# Side-chain replacements in an antibody Fv directed at a DUF721 domain-containing protein

The target is a DUF721 domain-containing protein from Bacteroidota.

Target sequence: MRKSNTENIGNLLQDFVRILNIDEKLKETKIISAWEKLVGKRISKATSNIYIRNHILYVHVSSSIVRQELSMVKEDLLMRLNTEQAEGLLDKIVIK

Starting Fv, with heavy (HC) and light (LC) chains each numbered sequentially: VH: QVQLVQSGAEVKKPGASVKVSCKASGYTLTDGLLHWVRQAPGQGLEYMGWIFPYSDLTNYAQKFQGRVTMTRDTSISTVYMEVRRLRSDDTAVYYCATLLDDFDVWGQGTLVTVSS VL: DIVMTQSPSSLSASVGDRVTITCRASQNDSDYLHWYQHEPGKAPKLLIYAASNLAGGVTSRFSGSGSGTDFTLTISTLQPEDFATYYCLQFHGSTITFGGGTKVDIK

Modelled complex:
């Protein structure tokens, strides 16, 4: 009887962990999807790779001019992302 | 063909304001930064600031803080640059410009003359 | 703030000469330096972007080099259409600064 309740609690905790991992991935997907809305289609098209690691948004761009322009605006973009989509999740943006 | 077309020349008195327009065609105004640069007679190029029309972000060179405002109307593909409290040393040709990958596009320039 | 020191401020040269113009930033390491050609009465024209990349439609007589604080524009074989004023432009973060210019005059 007690062992049965313990196994049920263990399974529920495993389900919670799975749900939290999915929720975290959905948040990351939302943040990455918001990128196009923040910078427009042309700058988004020049983005060759975008991902989040350790609370840092990494943005790889194929053009040195786009990299320069993004570096000029990245602090304002970080603030908007954290306010609207990331809920303070991001510490900084790195443009490569 | 990408073009930036600016409003015509203006003559102003000291203390007035001037608002120069810059209309984009052949590309989407919201795809990158638009820069403002001026050149006074006999002087070099002087950077004034930039606007990112998509996000309505601006940055002004320190010399122009508090006197310059840049705005946009994306529905007509136009950016505006306003200089307030004009002085005679604001007499210059004013340019808007954008950088696109491996080339730039400049407006034709707008002569603003400030004289009493 | 960042100061761009461009040298020389002017030079006289003959058609066919090799011309070298330098730009030095007062601080900071940056490869976001551009070179512009400017004739009075016309808009500036991009020659070199990001220190060393030739802009579209620009003759290969122009080349750029350098990194960090020291940058060089070279015109390998000066032509009559190259007599103009040349400017470096540096983008560092949100700070943008032109050099003082180098006027290239016919000798």
């Amino acid at each position: 009887m007690r062992k049965s309740n313990t196994e049920n609690i263990g399974n529920l905790l495993q389900d919670f962990v799975r749900i939290l991992n999915i929720d975290e991935k959905l948040k990351e997907t939302k943040i990455i999807s918001a990128w196009e809305k923040l910078v427009g289609k042309r700058i988004s098209k020049a983005t060759s790779n975008i991902y989040i690691r350790n609370h840092i948004l990494y943005v790889h761009v194929s053009s040195s001019i786009v990299r320069q322009e993004l570096s000029m605006v990245k602090e304002d973009l970080l603030m908007r992302l954290n306010t609207e989509q990331a809920e303070g999740l991001l510490d900084k943006i790195v443009i490569k | 063909q990408v073009q930036l077309v600016q409003s015509g020349a203006e003559v102003k008195k000291p203390g007035a304001s001037v608002k120069v327009s810059c209309k984009a065609s052949g590309y989407t105004l919201t795809d990158g930064l638009l820069h403002w640069v001026r050149q006074a007679p006999g002087q070099g190029l002087e950077y004034m600031g930039w606007i990112f029309p998509y996000s309505d972000l601006t940055n002004y060179a320190q010399k122009f803080q508090g006197r310059v405002t840049m705005t946009r109307d994306t529905s007509i593909s136009t950016v505006y640059m306003e200089v307030r409290r004009l002085r005679s040393d604001d007499t210059a040709v004013y340019y808007c410009a954008t950088l696109l990958d491996d080339f730039d596009v400049w407006g034709q320039g707008t002569l603003v003359t400030v004289s009493s | 703030d960042i100061v761009m020191t461009q040298s020389p401020s002017s030079l006289s040269a003959s058609v066919g000469d090799r011309v070298t113009i330098t730009c030095r930033a007062s601080q900071n390491d940056s490869d976001y330096l551009h070179w512009y050609q400017h004739e009075p009465g016309k808009a500036p024209k991009l020659l070199i972007y990001a220190a060393s990349n030739l802009a579209g439609g620009v003759t290969s007589r122009f080349s750029g080099s350098g990194s960090g604080t020291d940058f060089t524009l070279t015109i390998s074989t000066l032509q009559p259409e190259d007599f103009a004023t040349y400017y470096c432009l540096q983008f560092h973060g949100s700070t943008i600064t032109f050099g003082g210019g180098t006027k290239v005059d016919i000798k």

All structures and binding outcomes described here are computed predictions, not measurements.

## Trial 1

The first change is HC D101S with LC F91W/S94V, and the predicted hold on the target is looser. HC Asp101, in CDR-H3, forms a salt bridge with target Arg42, whereas serine only rests against target Ile65. LC Trp91 adds contact with target Glu69, but LC His34 loses its hydrogen bond to target Gln68, and HC Leu99 and LC Tyr49 leave Ile65. These losses plausibly outweigh the gain. The starting design is retained.

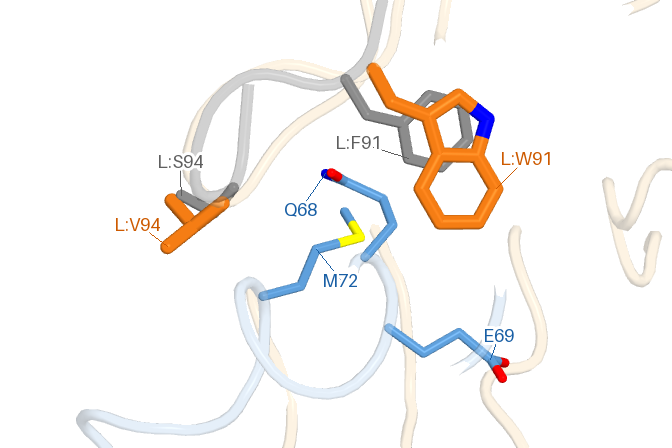
LC F91W/S94V near target Gln68, Glu69 and Met72, with old side chains gray, new ones orange and target residues blue. In every panel, a dashed line is a polar contact in that particular model; only those that persist from model to model count as bonds in the text.

## Trial 2

LC G93S/I96M raises the predicted affinity. Both positions lie in CDR-L3. LC Met96 lies against target Met72, as isoleucine did, while LC Ser93 gives up glycine's marginal contact with that residue. A flexible methionine may fit this nonpolar surface better, although the contacts do not explain the gain. This variant becomes the best design so far.

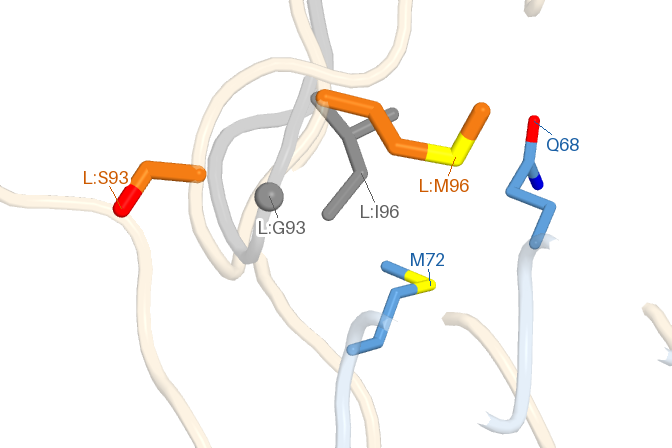
LC G93S/I96M with target Gln68 and Met72.

## Trial 3

The HC S55A/L99P/D101Y variant is predicted to bind less strongly. Lacking a hydroxyl, HC Ala55 in CDR-H2 loses serine's hydrogen bond to the backbone of target Leu38, although its own backbone still bonds to target Arg80. HC Pro99 keeps contact with target Ile65 and adds Glu69, but HC Tyr101 gives up the salt bridge to target Arg42. Either polar loss could contribute, and the variant is discarded.

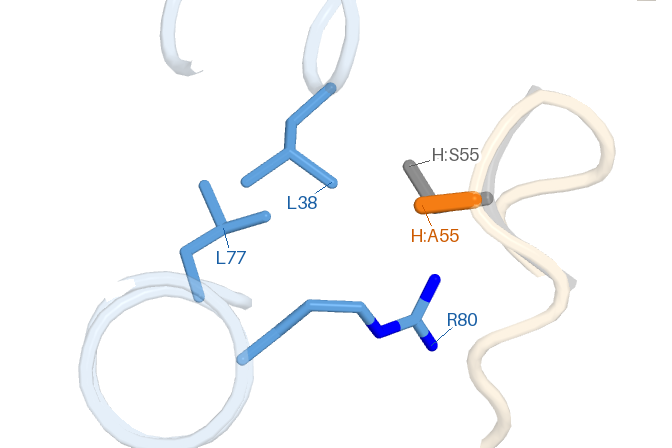
HC S55A with target Leu38, Leu77 and Arg80.

## Trial 4

The LC A50N/T95V variant and the best design so far are predicted to bind about equally. LC Asn50, in CDR-L2, forms a hydrogen bond to target Ser64, which alanine only grazed. LC Val95 remains as peripheral to target Met72 as threonine was. The new bond may merely replace one made with water, and neither replacement is kept.

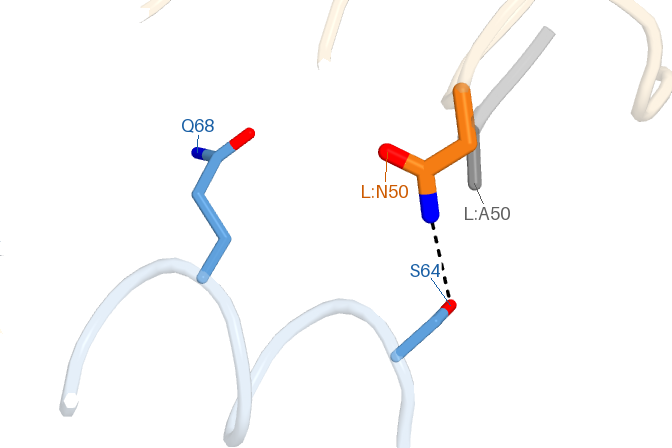
LC A50N with target Ser64 and Gln68.

## Trial 5

Carrying HC D31E/D101I and LC Y49F, the binder is predicted to bind far worse. HC Glu31, in CDR-H1, stays against target Arg42 and adds a backbone hydrogen bond to it. However, HC Ile101 cannot sustain the salt bridge, and the framework residue LC Phe49 loses tyrosine's contact with target Ile65. The added bond apparently cannot compensate, and the variant is set aside.

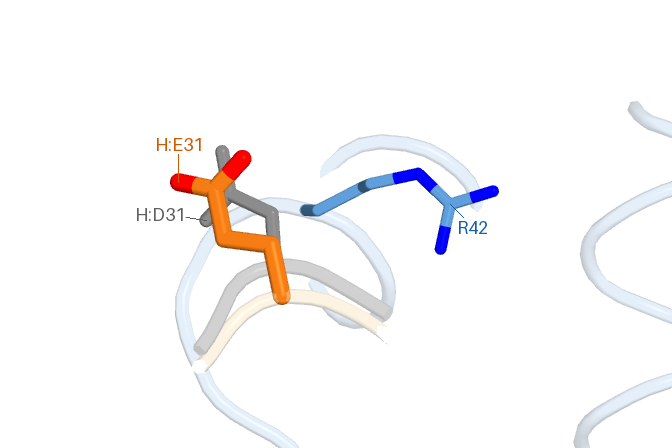
HC D31E beside target Arg42.

## Trial 6

Given HC D31Y/L33H/S55Y, the model expects essentially unaltered binding. HC Tyr31 still lies against target Arg42. HC His33 gains a hydrogen bond to target Glu69 but loses leucine's contact with Val73. HC Tyr55 keeps the bond to the target Leu38 backbone and rests on Arg80 instead of bonding to it, while HC Phe52 leaves target Val39 and Ile43. Gains and losses seem to cancel, so nothing is carried forward.

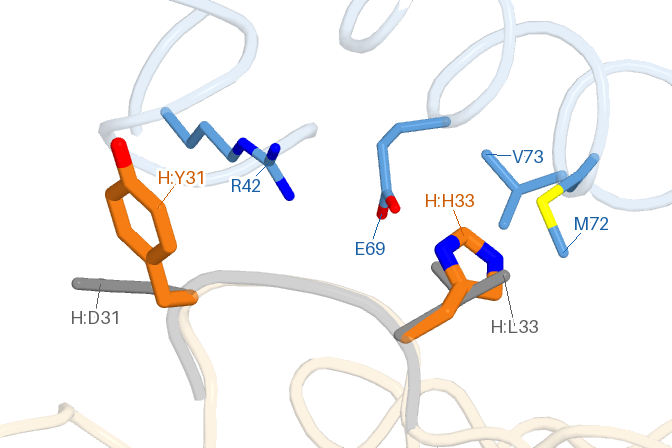
HC D31Y/L33H with target Arg42, Glu69, Met72 and Val73, the old binder laid onto the new pose.

## Trial 7

With HC D31E/L33Y/D101W, the predicted hold is much looser. The model cannot place this binder reliably, so its contacts are unknown. HC Leu33 previously sat against target Glu69, Met72 and Val73, where tyrosine may be too large, and HC Trp101 removes the charge that paired with target Arg42. The variant is dropped.

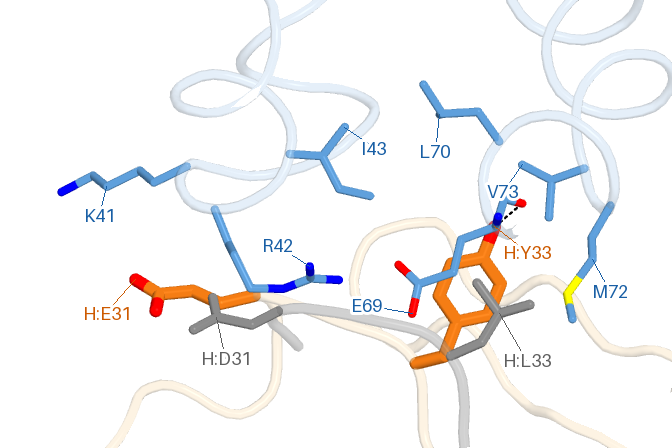
HC D31E/L33Y with target Lys41, Arg42, Ile43, Glu69, Leu70, Met72 and Val73.

## Trial 8

HC L33R with LC F91Y/S94M sharply lowers the predicted affinity. Again, no dependable bound arrangement emerges. Although target Glu69 is nearby, HC Arg33 would put a long, charged side chain against the nonpolar Met72 and Val73. LC Tyr91 would also add a hydroxyl where phenylalanine meets target Gln68, Ser71 and Met72. The cause remains unresolved, and no replacement is kept.

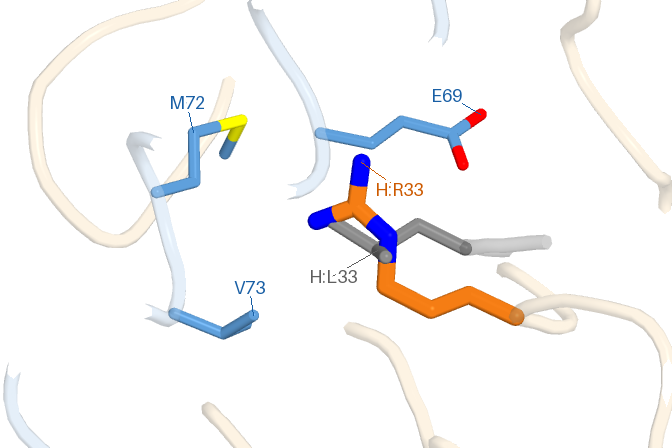
HC L33R with target Glu69, Met72 and Val73.

## Trial 9

The HC D31S/G32D variant is expected to bind far less strongly. HC Ser31 only skims target Arg42, against which aspartate sat firmly. HC Asp32 forms its own salt bridge with Arg42, but also brings a negative charge close to target Glu69. Repulsion and lost packing may together outweigh the new bridge. The best design so far stands.

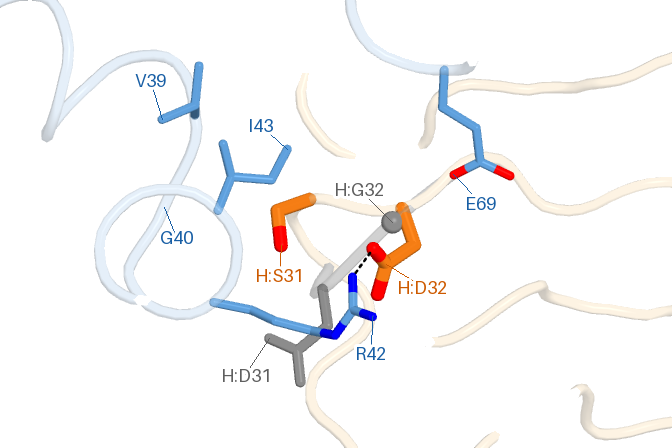
HC D31S/G32D with target Val39, Gly40, Arg42, Ile43 and Glu69.

## Trial 10

Set against the best design so far, the HC F52S/S55H variant is predicted to bind much more weakly. HC Phe52 covers a hydrophobic patch of target Val39, Ile43 and Val73, which serine is too short to fill. HC His55 keeps the bond to the target Leu38 backbone and lies against Leu77 and Arg80, but the bridge from HC Asp101 to target Arg42 disappears. Losing the aromatic ring is a likely contributor, and the variant is discarded.

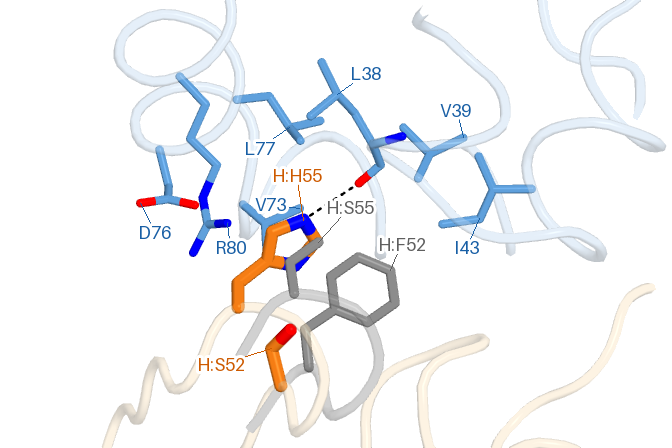
HC F52S/S55H with target Leu38, Val39, Ile43, Val73, Asp76, Leu77 and Arg80.

## Trial 11

Carrying HC D101E and LC M96V, the binder is expected to bind much like the best design so far. HC Glu101 preserves the salt bridge to target Arg42 and adds a hydrogen bond to Ser63, whereas the shorter LC Val96 scarcely reaches target Met72. Since every variant with an uncharged residue at HC 101 has fared worse, the charge probably matters more than side-chain length. Neither replacement is adopted.

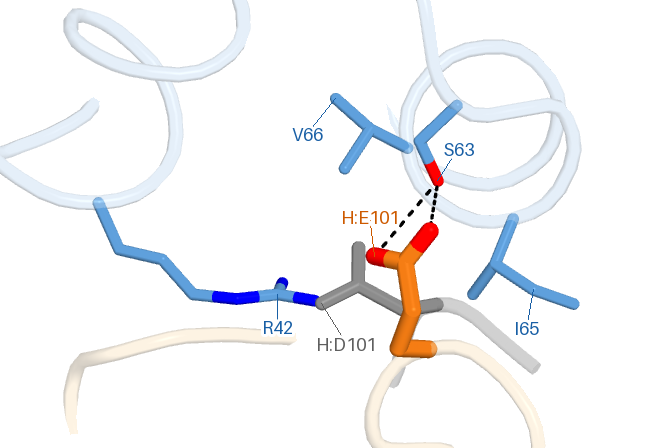
HC D101E with target Arg42, Ser63, Ile65 and Val66.

## Trial 12

Given HC Y54N and LC S94K, the model expects improved binding. HC Asn54 gives up tyrosine's packing along target Lys37 to Gly40, but hydrogen-bonds to the backbone of both Lys37 and Leu38, where tyrosine bonded only to Lys37. LC Lys94 replaces a barely engaged serine and forms a salt bridge with target Asp76. Either polar gain could be responsible, and both replacements enter the best design so far.

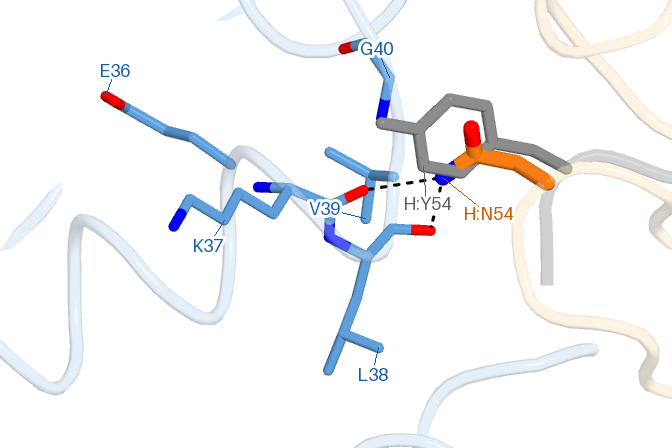
HC Y54N with target Glu36, Lys37, Leu38, Val39 and Gly40.

## Trial 13

The next change is HC G32F with LC Y32D, and the predicted hold is looser. HC Phe32 gains contact with target Arg42, although HC Phe52 leaves target Ile43. In CDR-L1, LC Tyr32 spreads over target Ser64, Arg67 and Gln68, whereas aspartate only brushes Gln68 and makes no bridge to Arg67. This surface appears to suit a broad ring more than a complementary charge. The variant is not kept.

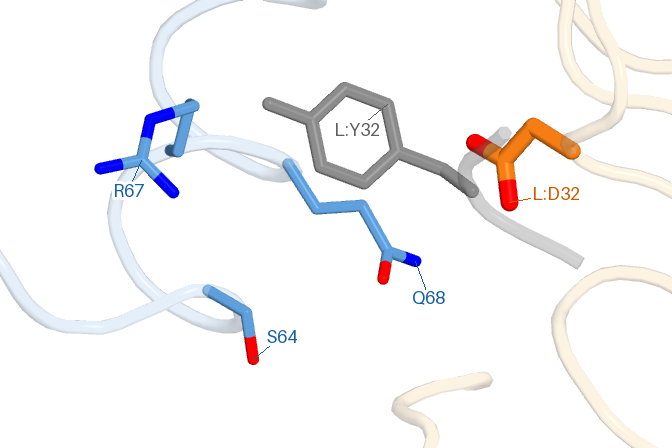
LC Y32D with target Ser64, Arg67 and Gln68.

## Trial 14

HC L33H with LC Y32S lowers the predicted affinity. HC His33 meets target Glu69, Met72 and Val73 just as leucine did, but LC Ser32 loses nearly all of tyrosine's contact. HC Ser55 also loses its bonds to target Leu38 and Arg80. Since HC His33 was tolerated in trial 6, removing LC Tyr32 is the likelier cause. The best design so far is unchanged.

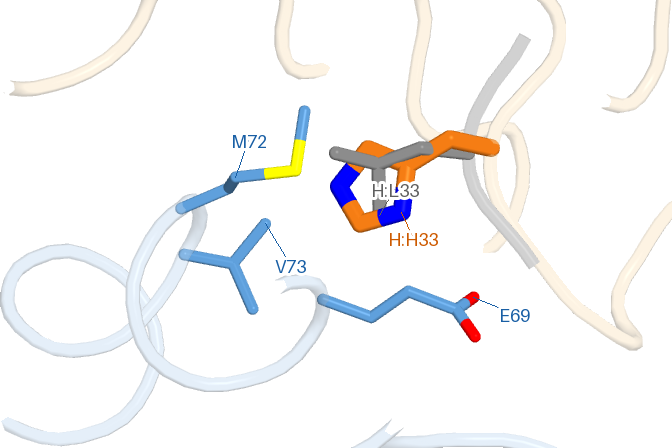
HC L33H with target Glu69, Met72 and Val73.

## Trial 15

The LC D29N/F91H variant is predicted to bind about as strongly as the best design so far. Neither residue at LC 29 engages the target steadily. LC His91 retains phenylalanine's contacts with target Gln68 and Met72 and loses only Ser71, suggesting that a smaller, more polar ring suffices here. The variant is not adopted.

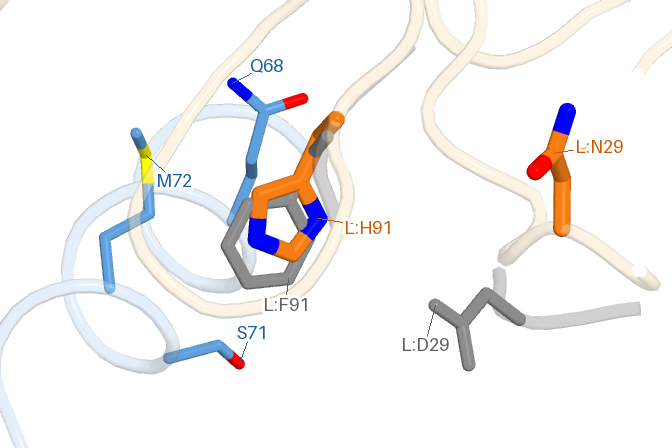
LC D29N/F91H with target Gln68, Ser71 and Met72.

## Trial 16

Compared with the best design so far, the variant with HC L57H and LC F91H is predicted to bind more weakly. HC Leu57 lies against target Val73, Asp76 and Leu77, but histidine keeps only Asp76, and the nearby HC Ser55 loses both hydrogen bonds. LC His91 makes the same contacts as in trial 15, so the loss probably stems from removing the nonpolar leucine. The variant is set aside.

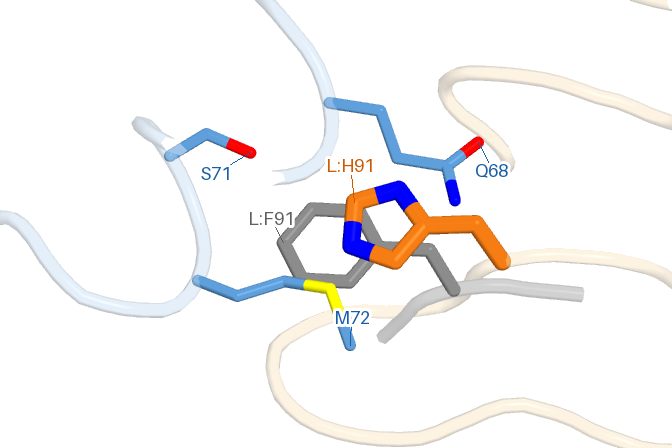
LC F91H with target Gln68, Ser71 and Met72.

## Trial 17

Carrying HC G32A/S55W and LC F91H, the binder is predicted to bind better. HC Trp55 keeps hydrogen bonds to the target Leu38 backbone and Arg80, while its large ring covers Leu38, Val73, Asp76, Leu77 and Arg80. HC Phe52 withdraws from target Val39 and Ile43, HC Ala32 remains peripheral, and LC His91 behaves as before. The buried tryptophan surface is the most plausible source of the gain, although no variant isolates it. All three replacements are kept.

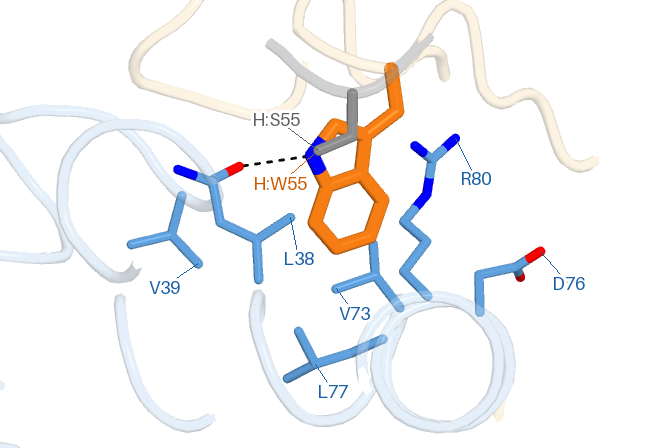
HC S55W with target Leu38, Val39, Val73, Asp76, Leu77 and Arg80.

## The final design and what the target favors

The best design overall is that of trial 17, which carries HC G32A/Y54N/S55W and LC F91H/G93S/S94K/I96M. Its interface is modelled with confidence, and it is predicted to bind far better than the starting design.

Final sequence: VH: QVQLVQSGAEVKKPGASVKVSCKASGYTLTDALLHWVRQAPGQGLEYMGWIFPNWDLTNYAQKFQGRVTMTRDTSISTVYMEVRRLRSDDTAVYYCATLLDDFDVWGQGTLVTVSS VL: DIVMTQSPSSLSASVGDRVTITCRASQNDSDYLHWYQHEPGKAPKLLIYAASNLAGGVTSRFSGSGSGTDFTLTISTLQPEDFATYYCLQHHSKTMTFGGGTKVDIK

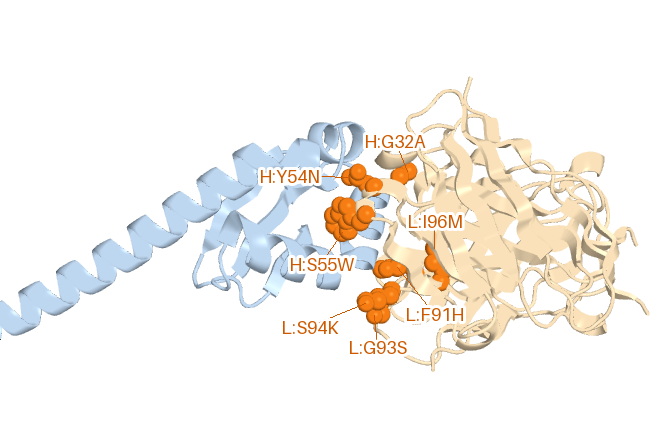
The whole final complex, with the target pale blue, the binder pale orange and side chains that differ from the start as orange spheres.

The predictions favor nonpolar cover for target Met72, Val73 and Leu77, supplied by HC Leu33, Trp50, Trp55 and Leu57 and by LC Met96. HC Leu99 and LC Tyr49 do the same for target Ile65. The surface around target Gln68 suits rings at LC 32 and 91 and a hydrogen bond from LC His34.

Around this core, the predictions favor hydrogen-bond donors at HC 54 and 55 for the target Leu38 backbone, and lysine at LC 94 for target Glu75 and Asp76. Near target Arg42, they favor close contact from HC 31 and an acidic residue at HC 101, although that salt bridge is not among the steady contacts of the final model.

Because replacements were tested in groups, the cautions are inferences. The predictions argue against small polar residues at HC 52 or LC 32, tyrosine or arginine at HC 33, histidine at HC 57, an uncharged residue at HC 101, and a negative charge at HC 32 beside target Glu69.